Problems in Binding: Mutants of a 94-Residue Minibinder

The target is an RNase H type-1 domain-containing protein from the Patescibacteria group.

Target sequence: MIYQIDQSGKIEDTNRLTIVAVANGRSKILKISASEKQRLIKAMRALGYPQKTFIYKIFAGLIFLLLKNERIEEVVIDNEYPGHEATIKNIIIQLFQKIKIKTPQISFDTIGKQSNAHKAALEAFRGKRKIDITIKSKQVLELFYRK
Starting binder, the first parent sequence: ETLLEHLYRRLARGDESDRRLARALRAMERRGASVAAMYAFASRHAFEAYRERLRRGEDPEEALRRYRRLAAMLDVVFGFLAEDEAEARERRSQ

Folding the sequences together gives this model.
């Protein structure tokens, strides 16, 4: 079964929250607040992670946290960051490998505005839809310093 | 790997002062020192290392930059550890 993933609220826009939604017939919605994003970026910088990778690590980390407890075999991720698909995919694969769970098949494509994932993410971003998972900065950060 | 282990690895790649800090913090951790005690010790160490660099005649701007970088890392690590301690304490009271 193939699911789609889209975000609302760009990760690099640190003054806004970010929503990541996964959907097919059902949806699951993840949120990180603006303040938690800012704290996360500050922490990554202080801990010496390469600044060029922050956005991709955060995006991949949020996708992983959204999917890790789901039985999803294949996902199509919105191509929000053209040219960085391999980087994002490799990070997600590494995160699944660390917890020894089978990695879903991952591909990237343009997700249309009519998709369930797009609608879910946008509605949640606007406060019109229930959030299933609220993420704190440490939950993302620990993905990159824990075994 | 814990957040403290990440800190220790970063310090191990530093100079002798950083390596001494890592060893001291590991010893304090093994003895069960509080997060606050470890942070206070690490903060004093960082400041004294900065002052020692100045005494040795190192470039003041470089010495300050090194101190600020270390202090920022300590604030992040011990800030998260303090939150973990507070959350654990809160759970026990419920």
């Amino acid at each position: 079964m193939i699911y789609q993933i889209d975000q609302s609220g760009k990760i690099e826009d640190t003054n806004r929250l970010t929503i990541v939604a996964v959907a097919n017939g059902r949806s699951k919605i993840l949120k990180i607040s603006a303040s938690e994003k800012q704290r996360l970026i500050k922490a990554m910088r202080a801990l010496g992670y390469p600044q060029k990778t922050f956005i991709y690590k955060i995006f991949a980390g949020l996708i992983f946290l959204l999917l890790k407890n789901e039985r999803i075999e294949e996902v199509v991720i919105d191509n929000e960051y053209p040219g960085h698909e391999a980087t994002i995919k490799n990070i997600i694969i590494q995160l699944f490998q660390k917890i020894k769970i089978k990695t879903p098949q991952i591909s990237f494509d343009t997700i249309g505005k009519q998709s369930n994932a797009h609608k879910a993410a946008l509605e949640a971003f606007r406060g019109k839809r229930k959030i299933d998972i609220t993420i704190k900065s440490k939950q993302v950060l620990e993905l990159f310093y824990r075994k | 790997e814990t957040l403290l282990e990440h800190l220790y690895r970063r310090l191990a790649r530093g100079d002798e002062s950083d390596r001494r800090l890592a060893r001291a913090l590991r010893a304090m951790e093994r003895r069960g020192a509080s997060v606050a005690a470890m942070y206070a010790f690490a903060s004093r160490h960082a400041f004294e290392a900065y002052r020692e660099r100045l005494r040795r005649g190192e470039d003041p701007e470089e010495a300050l930059r090194r101190y600020r970088r270390l202090a920022a890392m300590l604030d992040v690590v011990f800030g998260f550890l303090a939150e973990d301690e507070a959350e654990a304490r809160e759970r026990r009271s419920q």

Every structure and every binding outcome below is computed, judged in silico from how a model rates the interface; nothing here is measured.

1. Is E83N tolerated without loss of affinity?

Prediction: No, affinity is lost, and by a large margin. Position 83 lies on the binder's fourth helix, where E83 in the parent sequence forms a salt bridge with the target's R39. Asparagine is polar but uncharged, so it probably cannot replace that charge pairing. The model finds no placement of this mutant that it trusts, so its new contacts cannot be read. The parent sequence keeps E83.

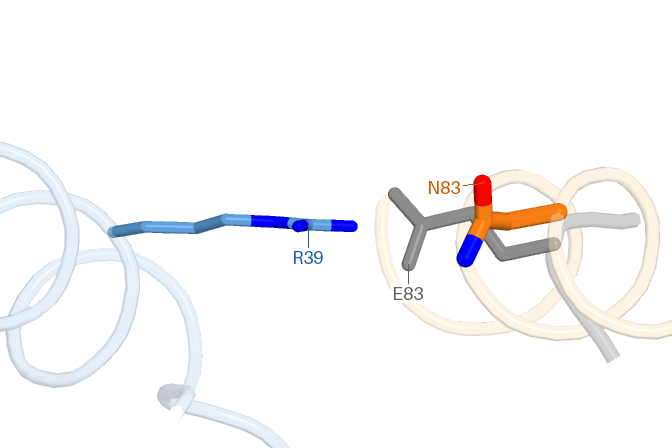
Close-up of E83N, with the old side chain in gray, the new one in orange and the target's R39 in blue. In every panel, a dashed line is a polar contact in that particular model; some don't hold up in repeat predictions, and the text doesn't count them.

2. Does E83K do anything to binding at all?

Prediction: Yes, it weakens it severely. The starting point is the same: binder E83 paired with target R39. Lysine reverses the charge, so a positive side chain now comes near a positive arginine, and repulsion is the likely problem. Again the model settles on no reliable pose, so this rests on the contact that was there before. E83 stays in the parent sequence.

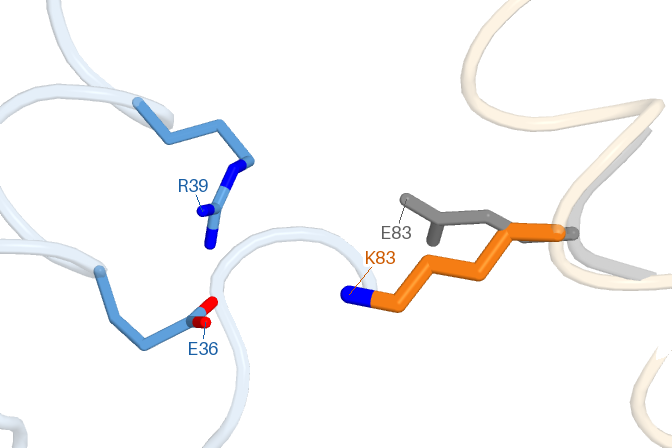
Close-up of E83K, with the target's E36 and R39 drawn.

3. Before I put E1D, R10E, A12D and F80L on the order sheet together, tell me: do they hurt binding to the target?

Prediction: No, the set actually helps, and the gain is large. All four mutations carry forward into a new parent sequence. At the binder's first residue, E1 packs against the target's R146 and K147, while D1 makes a backbone-to-backbone hydrogen bond with R146. On the first helix, R10 gives up a hydrogen bond to the backbone of L47, and E10 only grazes L47 and G48. Position 12 has no steady contact before or after. On the fourth helix, L80 still packs on K138 and L141 but no longer on R39. Elsewhere, binder T2 now packs on R146, E5 forms a salt bridge with R146, and E87 forms one with K138, while V76 loses A46. The added acid-to-base pairs may explain much of the gain, but the four mutations arrive together and none can be credited alone.

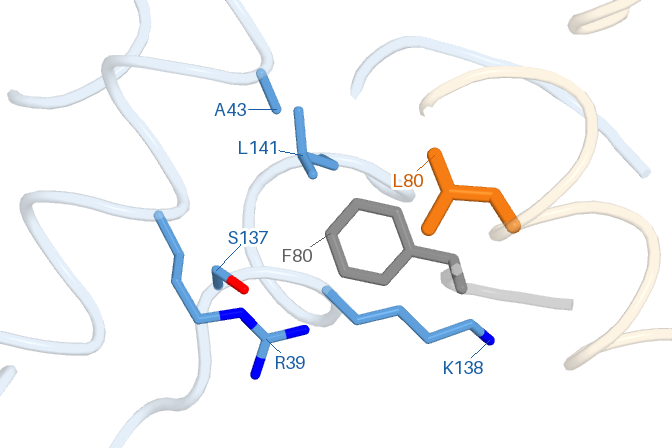
Close-up of F80L, with the target's R39, A43, S137, K138 and L141 drawn.

4. Weaker or stronger: the binder with V76D?

Prediction: Weaker, by a wide margin. V76 sits on the fourth helix and packs against the target's A43 and L47, both nonpolar. Aspartate puts a charge where a small greasy side chain was, and that is a likely reason for the loss. The model offers no dependable pose for the mutant. The parent sequence keeps V76.

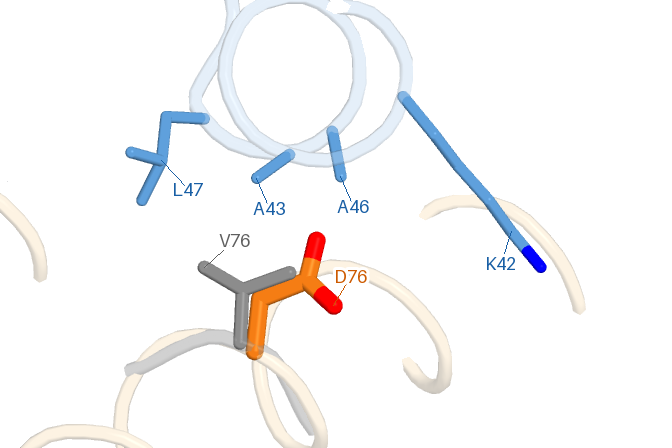
Close-up of V76D, laid onto the earlier design's pose, with the target's K42, A43, A46 and L47 drawn.

5. Can I order D1E without worrying about losing binding?

Prediction: Yes, binding should improve, by a clear but not dramatic step. The mutation returns glutamate to the binder's first position, and E1 joins the parent sequence. Both residues make the same backbone-to-backbone hydrogen bond with the target's R146, and both are negatively charged. The contacts therefore do not explain the gain.

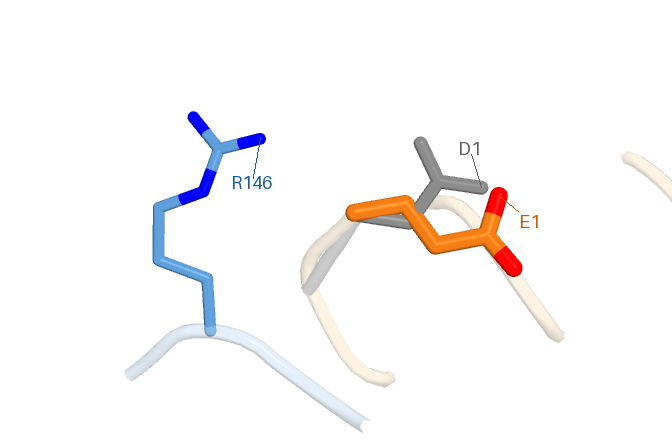
Close-up of D1E, with the target's R146 drawn.

6. Is the combination E1D, T2Y, V76I and D84E tolerated without loss of affinity?

Prediction: No, affinity is lost, and heavily. In the parent sequence, E1 bonds through its backbone to R146, T2 packs on R146, and V76 packs on A43, A46 and L47. D84, on the fourth helix, forms salt bridges with K138 and K147 and a hydrogen bond to Y145, despite having the target's like-charged E142 close by. The mutant has no trustworthy pose, so the fate of these contacts is unknown. E1D alone merely undoes the previous step, so the larger drop probably involves at least one of the other three; which one cannot be told. None is carried forward.

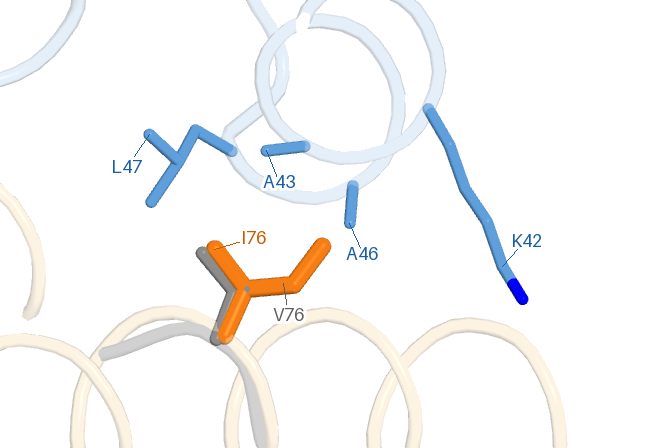
Close-up of V76I, laid onto the earlier design's pose, with the target's K42, A43, A46 and L47 drawn.

7. Does H6E do anything to binding at all?

Prediction: Yes, it weakens it, and strongly. H6 is on the first helix, where its side chain hydrogen-bonds to the backbone of the target's L47 and packs against Y49. Glutamate has no aromatic ring to rest on that tyrosine and brings a negative charge instead, which is a plausible cause of the loss. No confident arrangement emerges for the mutant. H6 remains in the parent sequence.

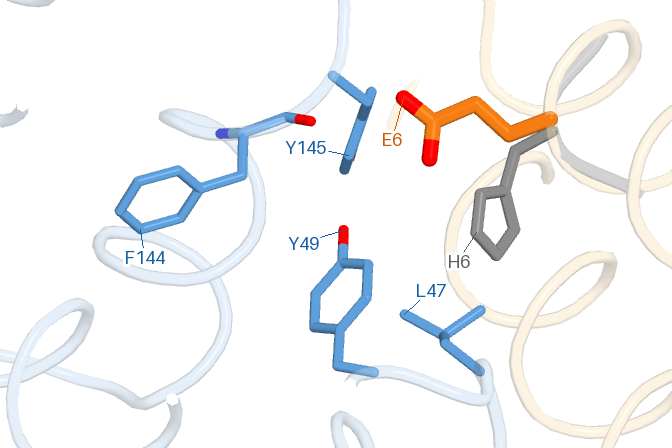
Close-up of H6E, laid onto the earlier design's pose, with the target's L47, Y49, F144 and Y145 drawn.

8. Before I put E87S on the order sheet, tell me: does it hurt binding to the target?

Prediction: Yes, binding suffers badly. E87, on the fourth helix, forms salt bridges with the target's K138 and K147, even though the acidic E142 is near. Serine makes no lasting contact there. It is short and uncharged, so it likely cannot serve the two lysines as glutamate does. Removing the like charge beside E142 evidently does not make up for that in the model. E87 stays.

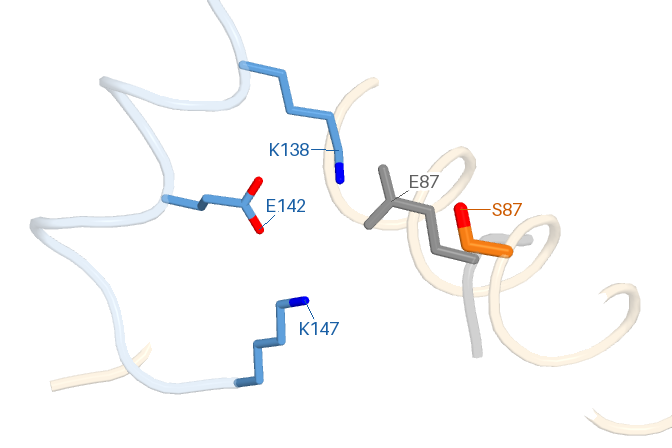
Close-up of E87S, with the target's K138, E142 and K147 drawn.

9. Weaker or stronger: the binder with E1N?

Prediction: Weaker, again by a large amount. The backbone hydrogen bond between E1 and the target's R146 disappears, and N1 holds on to nothing steadily. Farther along, binder D84 loses its salt bridge with K147. Asparagine lacks the negative charge that glutamate offers near the basic R146, which may be why the chain end comes loose. The parent sequence keeps E1.

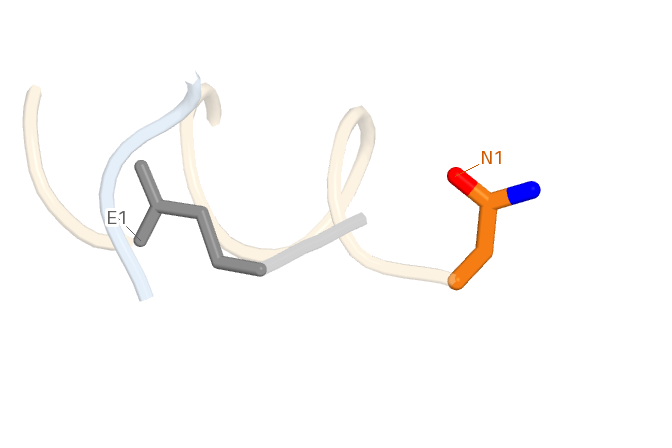
Close-up of E1N, with the old binder laid onto the new pose; no target residue is close enough to be drawn.

10. Can I order E1K without worrying about losing binding?

Prediction: No, binding likely drops, and far. As with asparagine, the backbone bond from position 1 to the target's R146 is gone and no stable contact replaces it. Lysine is positive, and so is R146, so the two probably repel. E1 is retained.

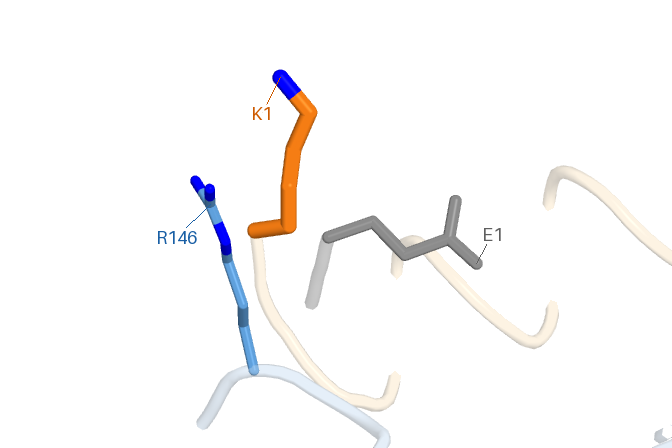
Close-up of E1K, with the target's R146 drawn.

11. Is E10R tolerated without loss of affinity?

Prediction: Yes, and affinity even improves, by a clear margin. E10, on the first helix, only brushes the target's L47. R10 packs on G48 and its side chain hydrogen-bonds to that residue's backbone. A long side chain able to make this bond likely suits the spot better than one that hardly touches it. Arginine, the residue of the starting binder, thus returns to position 10 in the parent sequence.

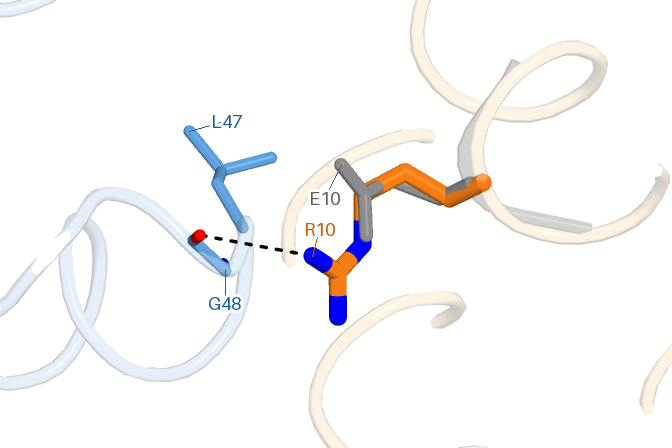
Close-up of E10R, with the target's L47 and G48 drawn.

12. Does V76W do anything to binding at all?

Prediction: Yes, it weakens it, clearly though less drastically than V76D. V76 packs on the target's A43, A46 and L47. W76 keeps the two alanines, reaches R39 and loses L47, while the neighboring binder residue E83 loses its contact with K138. Tryptophan is nonpolar enough for the site, so its bulk is the likelier difficulty. V76 stays in the parent sequence.

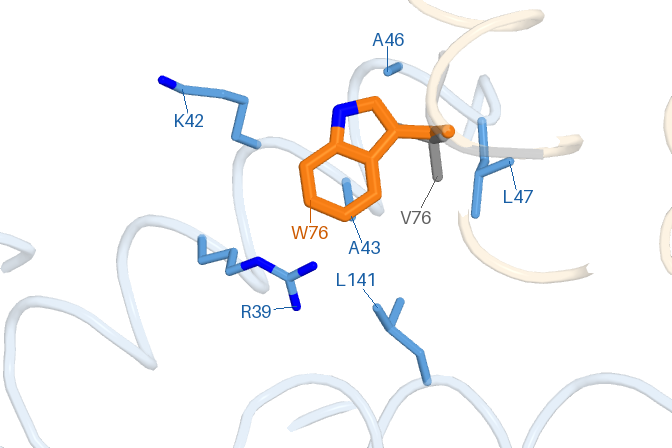
Close-up of V76W, with the target's R39, K42, A43, A46, L47 and L141 drawn.

13. Before I put E5M, R10S, M73K and L80F on the order sheet together, tell me: do they hurt binding to the target?

Prediction: Yes, binding suffers greatly. On the first helix, E5 forms a salt bridge with R146 that M5 reduces to a light touch, and S10 loses R10's hold on G48. On the fourth helix, M73 packs on A46 but K73 only skims it. F80 touches more of the target than L80 did, adding R39, A43 and S137 to K138 and L141. Around them, binder L3 gains L47, while H6 loses its hydrogen bond to the L47 backbone and V76 loses L47. The lost polar and charged contacts may outweigh the phenylalanine's wider reach, but the four effects cannot be separated. None is carried forward.

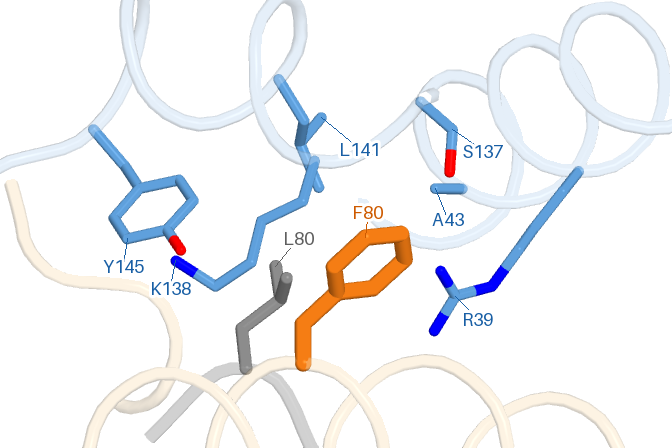
Close-up of L80F, with the target's R39, A43, S137, K138, L141 and Y145 drawn.

14. Weaker or stronger: the binder with E5D, A72G, L80I and E83K?

Prediction: Weaker, by a wide margin. In the parent sequence, E5 forms a salt bridge with R146, A72 lightly touches A46, L80 packs on K138 and L141, and E83 now rests against K138. The model gives the mutant no pose worth reading. E83K alone is predicted to be very damaging in the starting binder, so its positive charge probably contributes here too. The other three can be neither blamed nor cleared, and the parent sequence is unchanged.

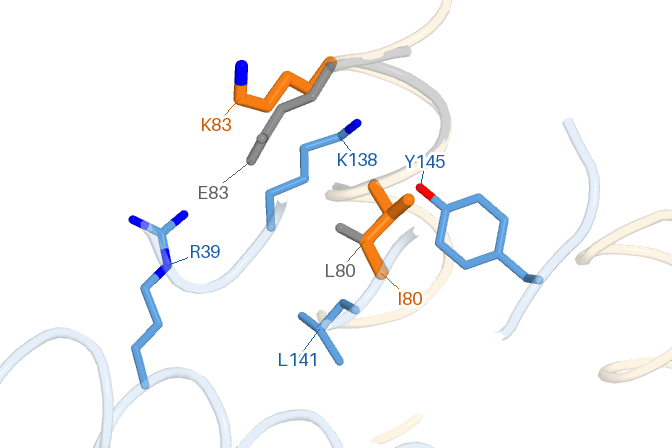
Close-up of L80I and E83K, laid onto the earlier design's pose, with the target's R39, K138, L141 and Y145 drawn.

15. Can I order A72E without worrying about losing binding?

Prediction: No, binding likely drops sharply. A72, on the fourth helix, only lightly touches the target's A46, and E72 does the same. The visible change is nearby, where binder V76 no longer packs on A46. A larger, charged side chain probably fits poorly beside this nonpolar patch. A72 stays.

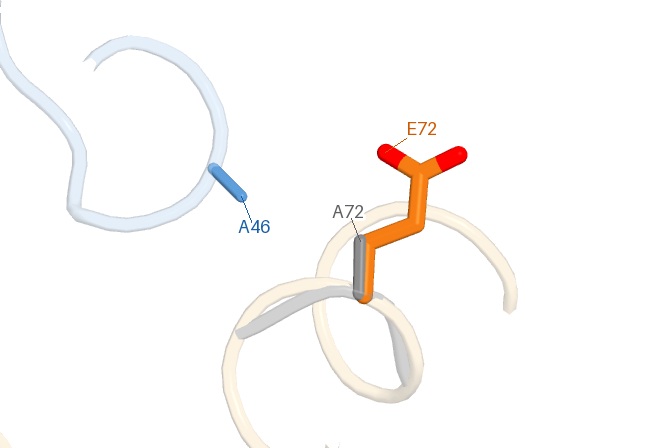
Close-up of A72E, with the target's A46 drawn.

With all the mutants compared, the best design is the parent sequence left by E10R. It is predicted to bind far better than the starting binder, from which it differs only by A12D and F80L, since positions 1 and 10 have returned to their original residues.

Best design: ETLLEHLYRRLDRGDESDRRLARALRAMERRGASVAAMYAFASRHAFEAYRERLRRGEDPEEALRRYRRLAAMLDVVFGLLAEDEAEARERRSQ

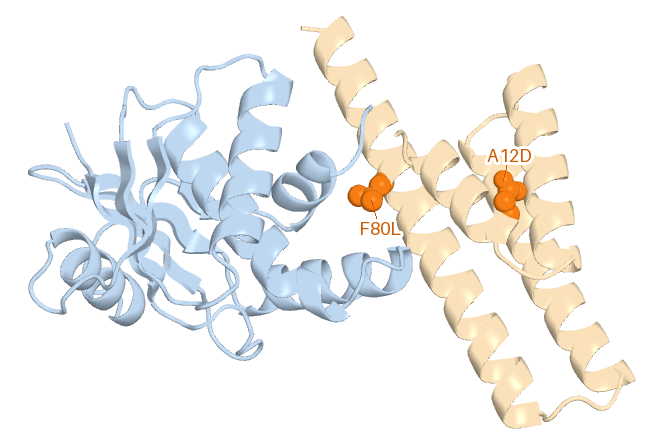
The whole final complex, with the target in pale blue, the binder in pale orange and the side chains that differ from the start as orange spheres.

What does this target want from a binder? The predictions favor negative charge facing its basic residues. On the fourth helix, E87 serves K138 and K147, and serine fails there. E83 lies near R39 and K138, and neither asparagine nor lysine replaces it. At the chain start, glutamate is best beside R146: aspartate is somewhat worse, asparagine and lysine much worse. E5 and D84 also form salt bridges with basic residues, but their replacements are tried only in groups, so the case for them rests on their contacts.

The patch formed by A43, A46 and L47 calls for a modest nonpolar side chain. Valine at 76 outperforms both charged aspartate and bulky tryptophan, while isoleucine remains unresolved. Beside it, position 72 should stay small and uncharged, as alanine is; glycine is not tested alone. Leucine at 80 belongs to the favored design, though no mutant isolates its benefit over phenylalanine or isoleucine.

Along the loop at G48 and Y49, the predictions favor side chains that can hydrogen-bond to the target's backbone: H6, which also packs on Y49, and R10. Glutamate is worse at both. What to avoid, then, is positive charge facing R39 or R146, any charge against the alanine and leucine patch, and the loss of an acid that pairs with a lysine or arginine.